User: I'd like to understand what makes a small designed protein a better binder for one bacterial target. These are the sequences, numbered from 1 along each chain.
Target: MDITKIIDLLKNTLLTYFKHKDIHHPLYISEAYLYYQRARYYEFLIIPNHFHTDQNKTLFSDSNERNAMWCFLRSATKGHSSAQFKLGQCYLNGQLGLVSNTLKAKEWLKLAANQGHIEAQSELNKISTPQRLC
Starting binder: SEAETTHAIMAVADAVEALERGDSISAVIASLEGKLREYERMERESRSPAKRSMARGVAELIRQMLAILRRARA

Structure prediction before any mutation:
């Protein structure tokens, strides 16, 4: 049995599991979808900054933050709109170890919005609103 | 539950990613066996009915995945 067939069988097992649990899911399980949800798993494991016990230490340069970012990137690169939206947010706010970058944020938000992602379009509108000049 | 959905997807995503990067079927089986033991412990020991129910469901999923992989290794 080749690796591609094995991967398809594993994905079908997940689809059957979702059906039994009455979970809303895509019609087929893409790599992009799997990496998006894996990123969400790592994101849940990140320790928030307000739980610091030593404010002079960088306790949040942990592998969970890096792994979440990598999995969101893999998912977004494969076309997952919610992952693209998340990257846009992270670039706007300097999250998940990214340096804030509005140009990169706009690029990712546009990709998500072009796929119909409502919140991505809303975020783009906010970024494009002119600052008060008068 | 959101936790159950995330844990189920994580188990499948880990296995798929490992296979895509060229890990042996035996290595993927060993990883899943470790996860199975953790969820079986959680089902036995958690005081939260929600966590026990999640652990039972995810463990069942992992057993089905192991059956596929063990057959493919043969």
């Amino acid at each position: 049995m080749d690796i591609t067939k094995i991967i398809d069988l594993l994905k079908n097992t997940l689809l059957t599991y979702f059906k039994h649990k009455d979970i809303h899911h895509p019609l087929y399980i893409s790599e992009a979808y799997l990496y998006y949800q894996r990123a969400r798993y790592y994101e849940f494991l990140i320790i928030p900054n307000h739980f610091h016990t030593d404010q002079n230490k960088t306790l949040f340069s942990d592998s969970n933050e890096r792994n979440a970012m990598w999995c969101f990137l893999r998912s977004a690169t494969k076309g997952h709109s919610s992952a693209q939206f998340k990257l846009g947010q992270c670039y706007l706010n300097g999250q998940l170890g990214l340096v804030s970058n509005t140009l990169k944020a706009k690029e990712w938000l546009k990709l998500a919005a072009n796929q119909g992602h409502i919140e991505a379009q809303s975020e783009l509108n906010k970024i494009s609103t002119p600052q008060r000049l008068c | 539950s959101e936790a159950e959905t995330t844990h189920a997807i994580m188990a499948v995503a880990d296995a798929v990613e490992a296979l895509e990067r060229g890990d042996s079927i035996s290595a993927v089986i060993a990883s899943l066996e470790g996860k199975l033991r953790e969820y079986e412990r959680m089902e036995r020991e958690s005081r939260s009915p929600a966590k026990r129910s999640m652990a039972r469901g995810v463990a069942e999923l992992i057993r089905q995945m192991l059956a596929i992989l063990r057959r493919a290794r043969a």
What is the target, and what does its site look like?

Expert: It is a Sel1 repeat family protein from Acinetobacter, or possibly one domain of it. Sel1 repeats are helical units that often mediate contacts between proteins. The site is mostly helical. Target residues Leu10, Leu14, Phe18 and Leu34 offer greasy surface, Tyr17, Tyr41 and Phe44 add aromatic rings, and Lys11, Lys21, Arg38 and Arg40 bring positive charge. The starting binder, a 74-residue minibinder, meets it mainly with helix 1 and helix 3. Nothing here was measured: structures and binding outcomes alike are computational predictions.

User: Take D14I, E20Q and I68A together. Is that a neutral change as far as binding goes?

Expert: Yes, it is predicted to be neutral, so the starting design stays the best so far. On helix 1, binder Asp14 loses its salt bridge with target Arg38, while residue 20 still rests on Ile7. On helix 3, Ala68 keeps Leu9 but gives up Leu10. Binder Lys35 gains a hydrogen bond to target Tyr41, which may help offset the losses.

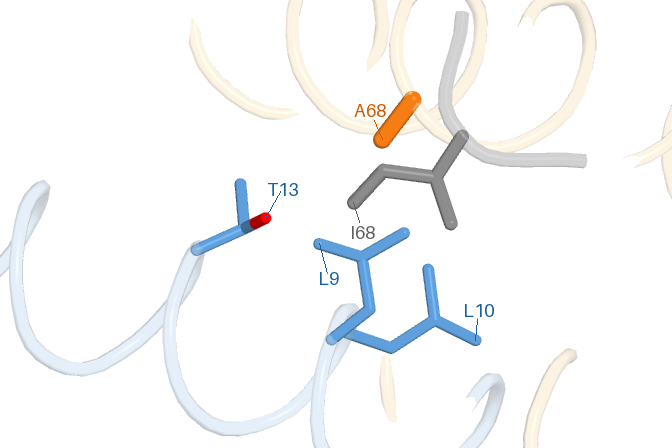
Close-up of I68A near target Leu9, Leu10 and Thr13, with the old side chain gray, the new one orange and the target blue. Each close-up shows one of several predicted models, with close polar atoms joined by dashes; the description keeps to bonds found in a majority of the models.

User: Next, E2L, E17R and M65R. Does this variant still hold onto the target as well as before?

Expert: No, it is predicted to hold on far less well, and the best design so far is unchanged. There, binder Glu2 and Glu17 form salt bridges with target Arg40 and Arg38, and Met65 lies against Leu10. The variant has no reliable modelled pose, so its new contacts can't be read. Losing two negative charges opposite arginines probably hurts, but the three changes can't be separated.

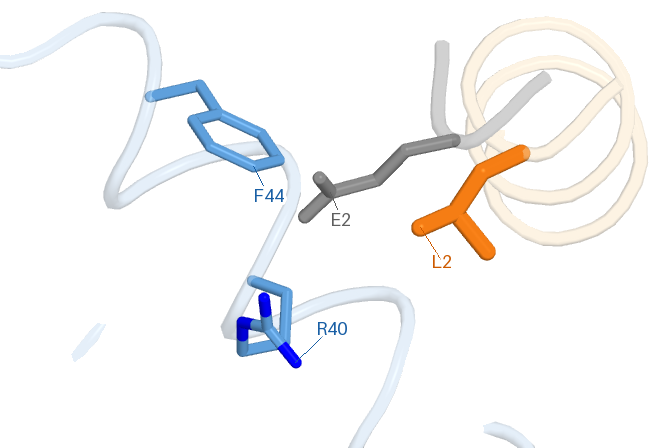
Close-up of E2L, laid onto the earlier design's pose, near target Arg40 and Phe44.

User: Now H7W, M10R and L61D. Does predicted binding rise?

Expert: No, it falls a long way, and the starting design remains the best. In it, binder His7 sits against target Tyr41, Met10 against Arg38 and Tyr41, and Leu61 against Thr13, Leu14 and Tyr17. No dependable pose is predicted for the variant. M10R likely brings unwelcome positive charge towards Arg38, though no single change can be blamed.

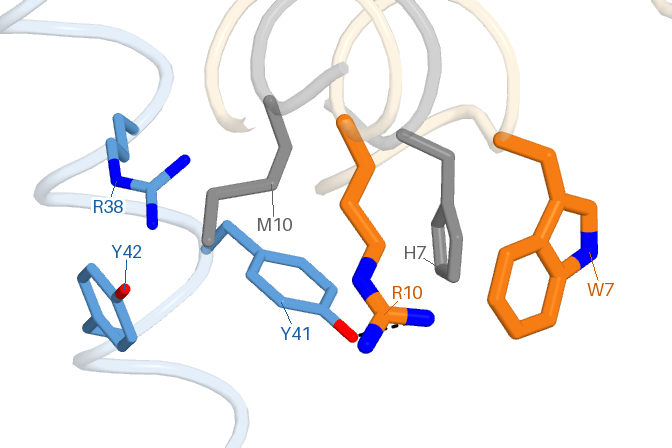
Close-up of M10R and H7W near target Arg38, Tyr41 and Tyr42.

User: Where does a candidate with I9R, V58F and A72L stand relative to the best design so far?

Expert: Far behind it, by prediction, so nothing is carried forward. Binder Ile9 nestles among target Leu14, Phe18, Tyr33 and Gln37, Ala72 meets Met1 and Ile6, and Val58 only grazes Tyr17. Again the variant's pose is too uncertain to interpret. A charged arginine in the greasy surroundings of residue 9 is a plausible cause, but not an isolated one.

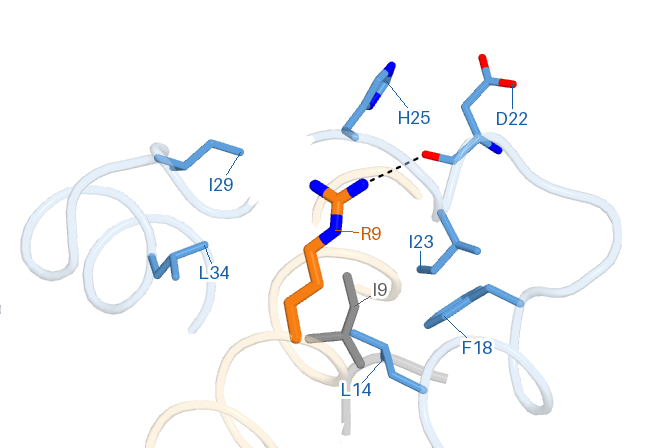
Close-up of I9R near target Leu14, Phe18, Asp22, Ile23, His25, Ile29 and Leu34.

User: Consider A8F, I9L and A13Y on helix 1. Is the trio neutral for binding?

Expert: No, it is predicted to be beneficial, and all three changes carry forward. Ala8 touched only target Tyr17; Phe8 also reaches Thr13 and Leu14. Leu9 gives up Phe18 but adds Leu34, keeping Leu14, Tyr33 and Gln37. Ala13 met Leu34 alone, whereas Tyr13 also covers Lys11, Leu14 and Ile29. The larger side chains at 8 and 13 probably fill more of this greasy surface, though the gain belongs to the trio.

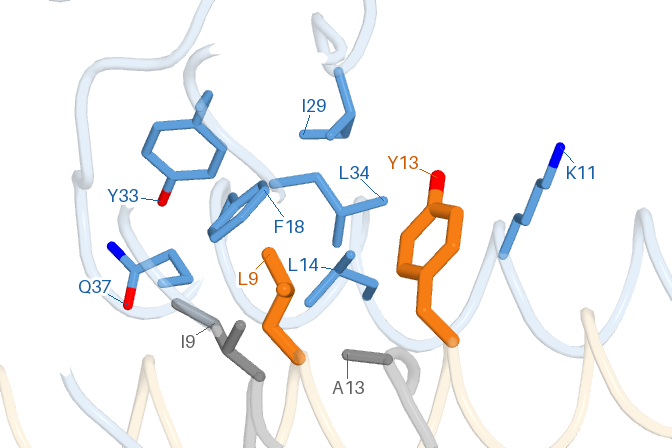
Close-up of I9L and A13Y near target Lys11, Leu14, Phe18, Ile29, Tyr33, Leu34 and Gln37.

User: On that new best design, try M65R by itself. Does it still hold onto the target as well?

Expert: No, it is predicted to hold on far less well, so Met65 stays. This helix 3 methionine lies against target Leu10. No trustworthy pose emerges with arginine there, but this time the change stands alone. The likely reason is that a charged side chain suits a leucine contact poorly.

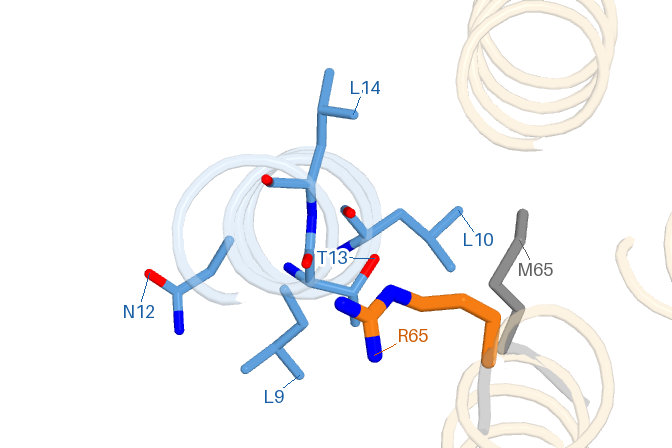
Close-up of M65R, laid onto the earlier design's pose, near target Leu9, Leu10, Asn12, Thr13 and Leu14.

User: What about H7A, V16I and E20R? Does predicted binding rise?

Expert: Yes, it rises, and these three changes join the best design so far. Ala7 keeps target Tyr41 but drops Phe44, Ile16 keeps Ile7, Leu10 and Lys11, and Arg20 still sits on Ile7. Arg20 also comes near Lys11, a like charge that wouldn't be expected to help. Nearby, binder Thr5 regains Phe18 and Ile23, while Glu4 loses its salt bridge with Lys21. The contacts don't clearly explain the gain.

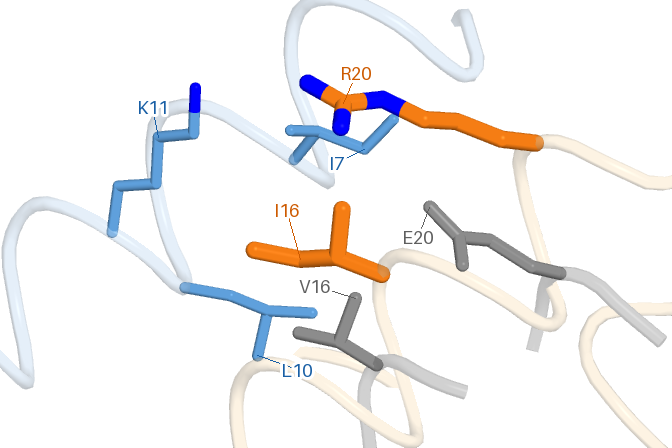
Close-up of V16I and E20R near target Ile7, Leu10 and Lys11.

User: Where does the candidate with E4M, Y13H and A50E stand against that design?

Expert: Far behind, according to the predictions, so the best design is kept. Met4 still touches target Tyr17 but lacks glutamate's hydrogen bond to it. His13 retains Leu34 and loses Leu14 and Ile29, and Glu50 no longer meets Phe44. Histidine, smaller and more polar than tyrosine, may cover the greasy patch less well, but the shares of blame are unknown.

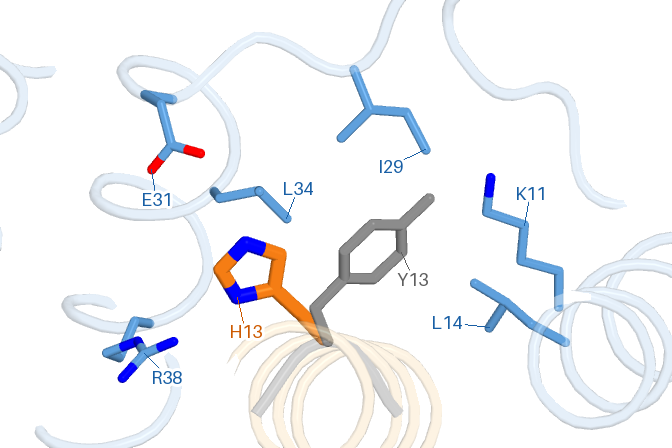
Close-up of Y13H near target Lys11, Leu14, Ile29, Glu31, Leu34 and Arg38.

User: Is A7N, on its own, a neutral change?

Expert: No, it is predicted to be strongly detrimental, and Ala7 stays. Asn7 has only a marginal contact with target Tyr41, where alanine sat snugly. Neighbours suffer too: binder Ala3 loses Phe44, Glu4 its hydrogen bond to Tyr17, and Thr5 its contact with Phe18. A polar side chain probably suits this aromatic spot less than a small nonpolar one.

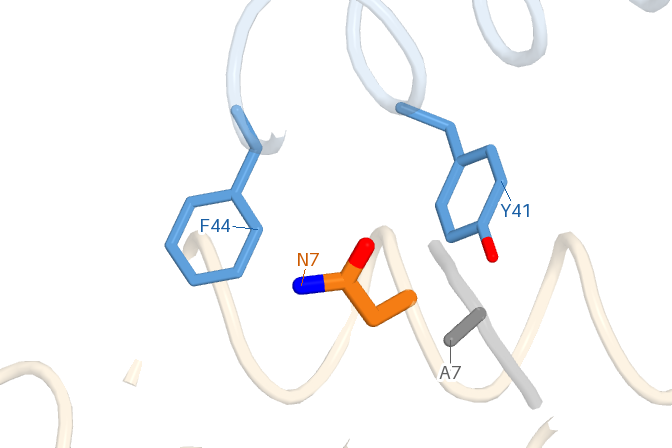
Close-up of A7N near target Tyr41 and Phe44.

User: With T5V, L9R and A30D, does the variant hold onto the target as well as before?

Expert: No, it is predicted to hold on less well, and none of the three is kept. Val5 still meets target Tyr17 but loses the hydrogen bond to it, along with Phe18 and Ile23. Arg9 keeps only Leu14 of leucine's four partners. Residue 30 has no steady contact either way. Arginine's charge again looks ill suited to position 9, with T5V a possible contributor.

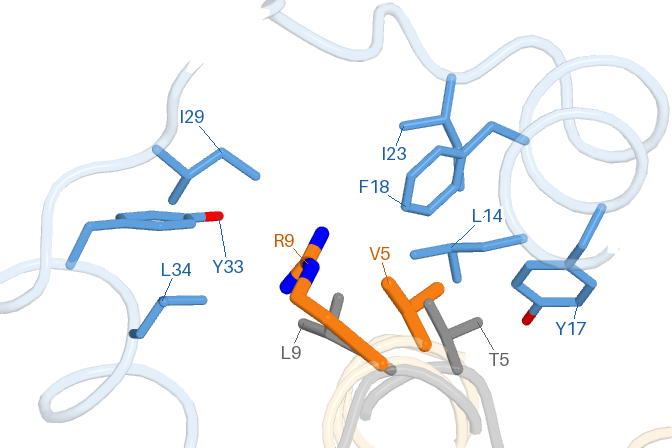
Close-up of L9R and T5V near target Leu14, Tyr17, Phe18, Ile23, Ile29, Tyr33 and Leu34.

User: Does predicted binding rise after L9G, L19K and I25L?

Expert: No, it falls steeply, and the best design so far stands. In that design, binder Leu9 covers target Leu14, Tyr33, Leu34 and Gln37, Leu19 touches Ile3 and Ile7, and Ile25 on helix 2 meets Ile6. The variant lacks a reliable pose. Glycine has no side chain to cover the leucines, and lysine is charged beside isoleucines; either could be responsible.

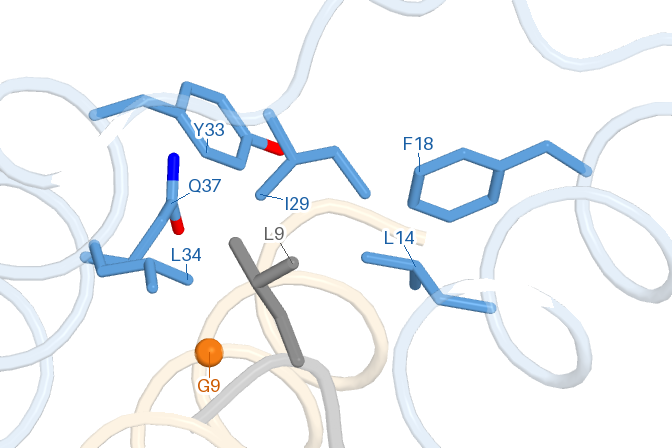
Close-up of L9G near target Leu14, Phe18, Ile29, Tyr33, Leu34 and Gln37.

User: And D14S, M42L and K51L: where does that candidate stand?

Expert: Behind the best design so far, by prediction, so it is set aside. Ser14 loses the salt bridge with target Arg38. Leu51 stays on Phe44 but gives up Leu45, including the hydrogen bond from lysine's side chain to that residue's backbone. Residue 42 had only a marginal contact to lose. The missing polar links may matter, but the predictions don't say which.

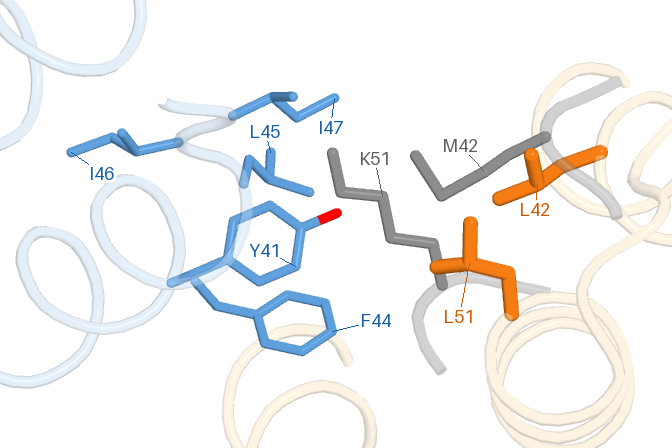
Close-up of K51L and M42L near target Tyr41, Phe44, Leu45, Ile46 and Ile47.

User: Is T6N alone a neutral change?

Expert: No, it is predicted to be beneficial, and Asn6 carries forward. Thr6 merely rested on target Gln37. Asn6 keeps that contact, adds Tyr41, and makes a side-chain hydrogen bond to the backbone of Gln37. That extra polar link is the likely source of the gain.

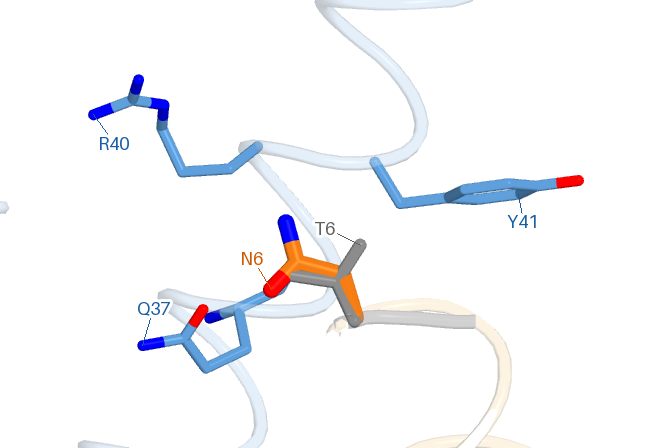
Close-up of T6N near target Gln37, Arg40 and Tyr41.

User: Now F8A, which puts the original alanine back. Does the variant hold on as well?

Expert: No, it is predicted to hold on less well, so Phe8 stays. Ala8 keeps target Tyr17 but loses Thr13 and Leu14. Binder Glu4 regains a salt bridge with Lys21, yet Thr5 loses its contacts with Tyr17. Alanine is probably too small to cover this patch, and as a single change this supports Phe8 in its own right.

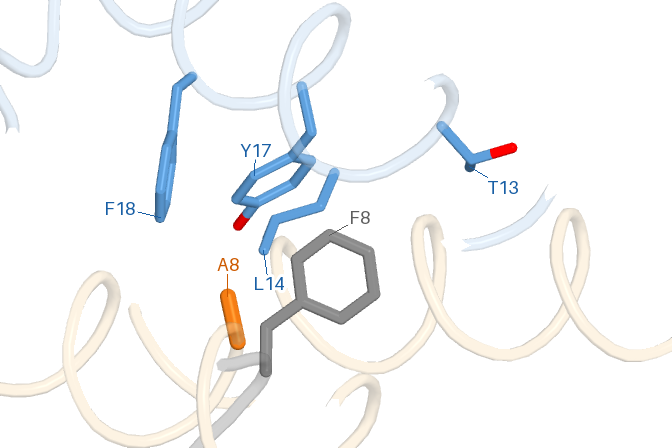
Close-up of F8A near target Thr13, Leu14, Tyr17 and Phe18.

User: Does predicted binding rise with E2W?

Expert: No, it drops sharply, and Glu2 is retained. Trp2 does touch target Arg40 and Phe44, but the salt bridge with Arg40 is gone. The likely lesson is that surface contact from a neutral ring doesn't replace a negative charge here.

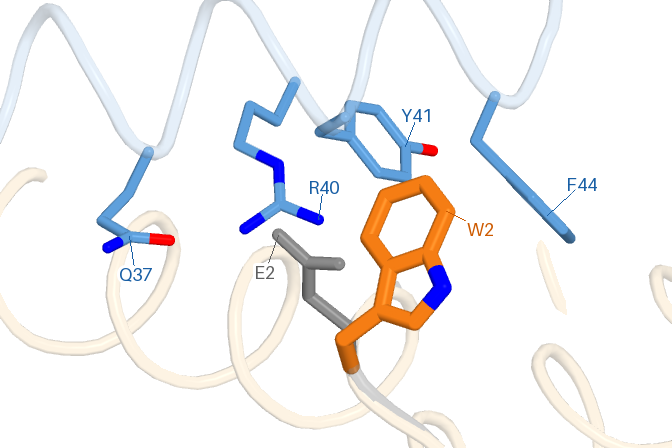
Close-up of E2W near target Gln37, Arg40, Tyr41 and Phe44.

User: Where does I68V stand relative to the best design so far?

Expert: Level with it, by prediction, so the best design keeps Ile68. Val68 holds target Leu9 and loses Leu10, but binder Leu69 picks Leu10 up. Valine is slightly smaller yet still greasy, which probably explains the tolerance.

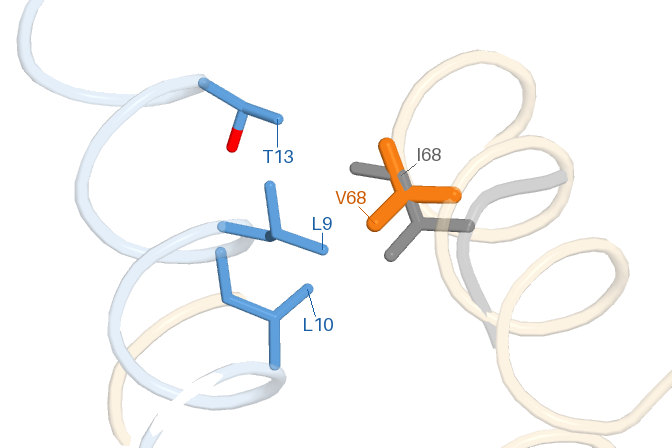
Close-up of I68V near target Leu9, Leu10 and Thr13.

User: Is the combination of L9Y, Y13D and E33Q neutral?

Expert: No, it is predicted to be highly detrimental, and nothing is carried forward. Tyr9 gains target Phe18 and a hydrogen bond to His25 but loses Tyr33 and Gln37. Asp13 forms a salt bridge with Arg38 while abandoning Leu14, Ile29 and Leu34. Residue 33 makes no steady contact before or after. Trading tyrosine's greasy coverage for a charge is a probable cost, though L9Y may share it.

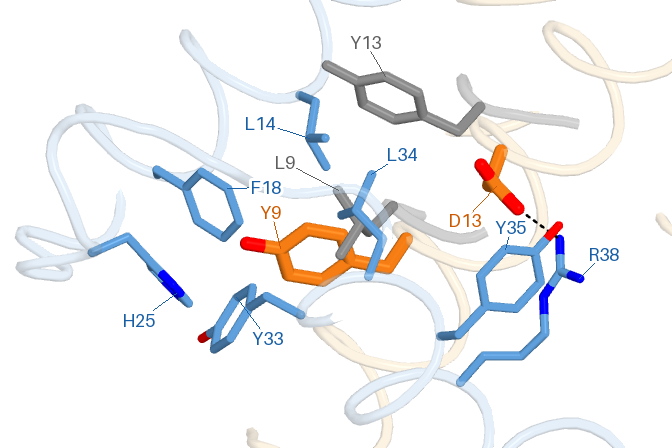
Close-up of L9Y and Y13D near target Leu14, Phe18, His25, Tyr33, Leu34, Tyr35 and Arg38.

User: With E2A, E4K and V12I, does the variant hold onto the target as well as before?

Expert: No, it is predicted to hold on far less well, and the best design is unchanged. Ala2 loses the salt bridge with target Arg40. Lys4 loses both its hydrogen bond and its contact with Tyr17, and sits near Lys21. Ile12 keeps Leu10 but not Leu14. Removing negative charge from this positive edge probably hurts, though the changes aren't separated.

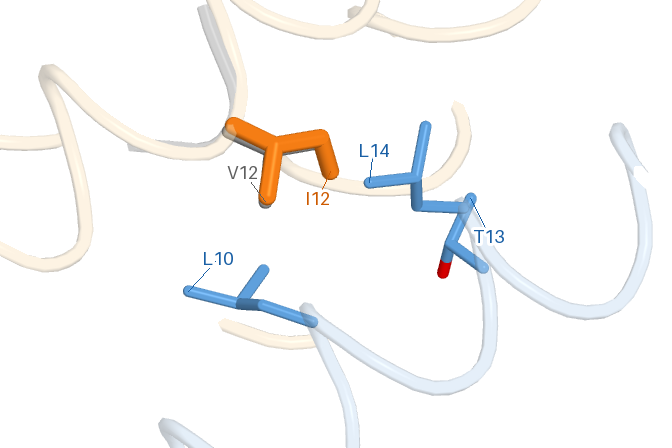
Close-up of V12I near target Leu10, Thr13 and Leu14.

User: So which design ends up best overall?

Expert: The one carrying T6N, H7A, A8F, I9L, A13Y, V16I and E20R, predicted to bind far better than the start. Whether it really binds is unknown.
Final binder: SEAETNAFLMAVYDAIEALRRGDSISAVIASLEGKLREYERMERESRSPAKRSMARGVAELIRQMLAILRRARA

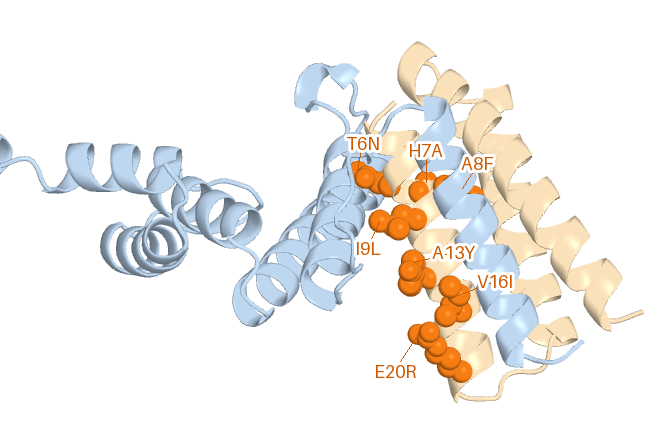
The whole final complex, with the target pale blue, the binder pale orange and the side chains that differ from the start as orange spheres.

User: What, then, does this target want from a binder?

Expert: The predictions favor a helix 1 that is greasy in the middle and negative near its start. Position 8 wants a large aromatic such as phenylalanine against target Leu14 and Tyr17. Position 9 seems to want leucine, and position 13 tyrosine; arginine, glycine or tyrosine at 9, and histidine or aspartate at 13, all appeared in weaker candidates, but always alongside other changes.

Position 7 favors small, nonpolar alanine beside Tyr41, and position 6 favors asparagine, which can reach the backbone of Gln37. Position 2 wants glutamate for Arg40, and glutamate at 4 looks worth keeping beside Tyr17 and Lys21. On helix 3, position 65 should stay greasy against Leu10, while 68 tolerates valine.

Some points stay open. The salt bridge from Asp14 to Arg38 was lost once without a predicted cost and once in a weaker candidate, and the benefit of Arg20 is unproven. Above all, the predictions advise against putting positive charge on the greasy surface, or giving up the negative charge that faces Arg40.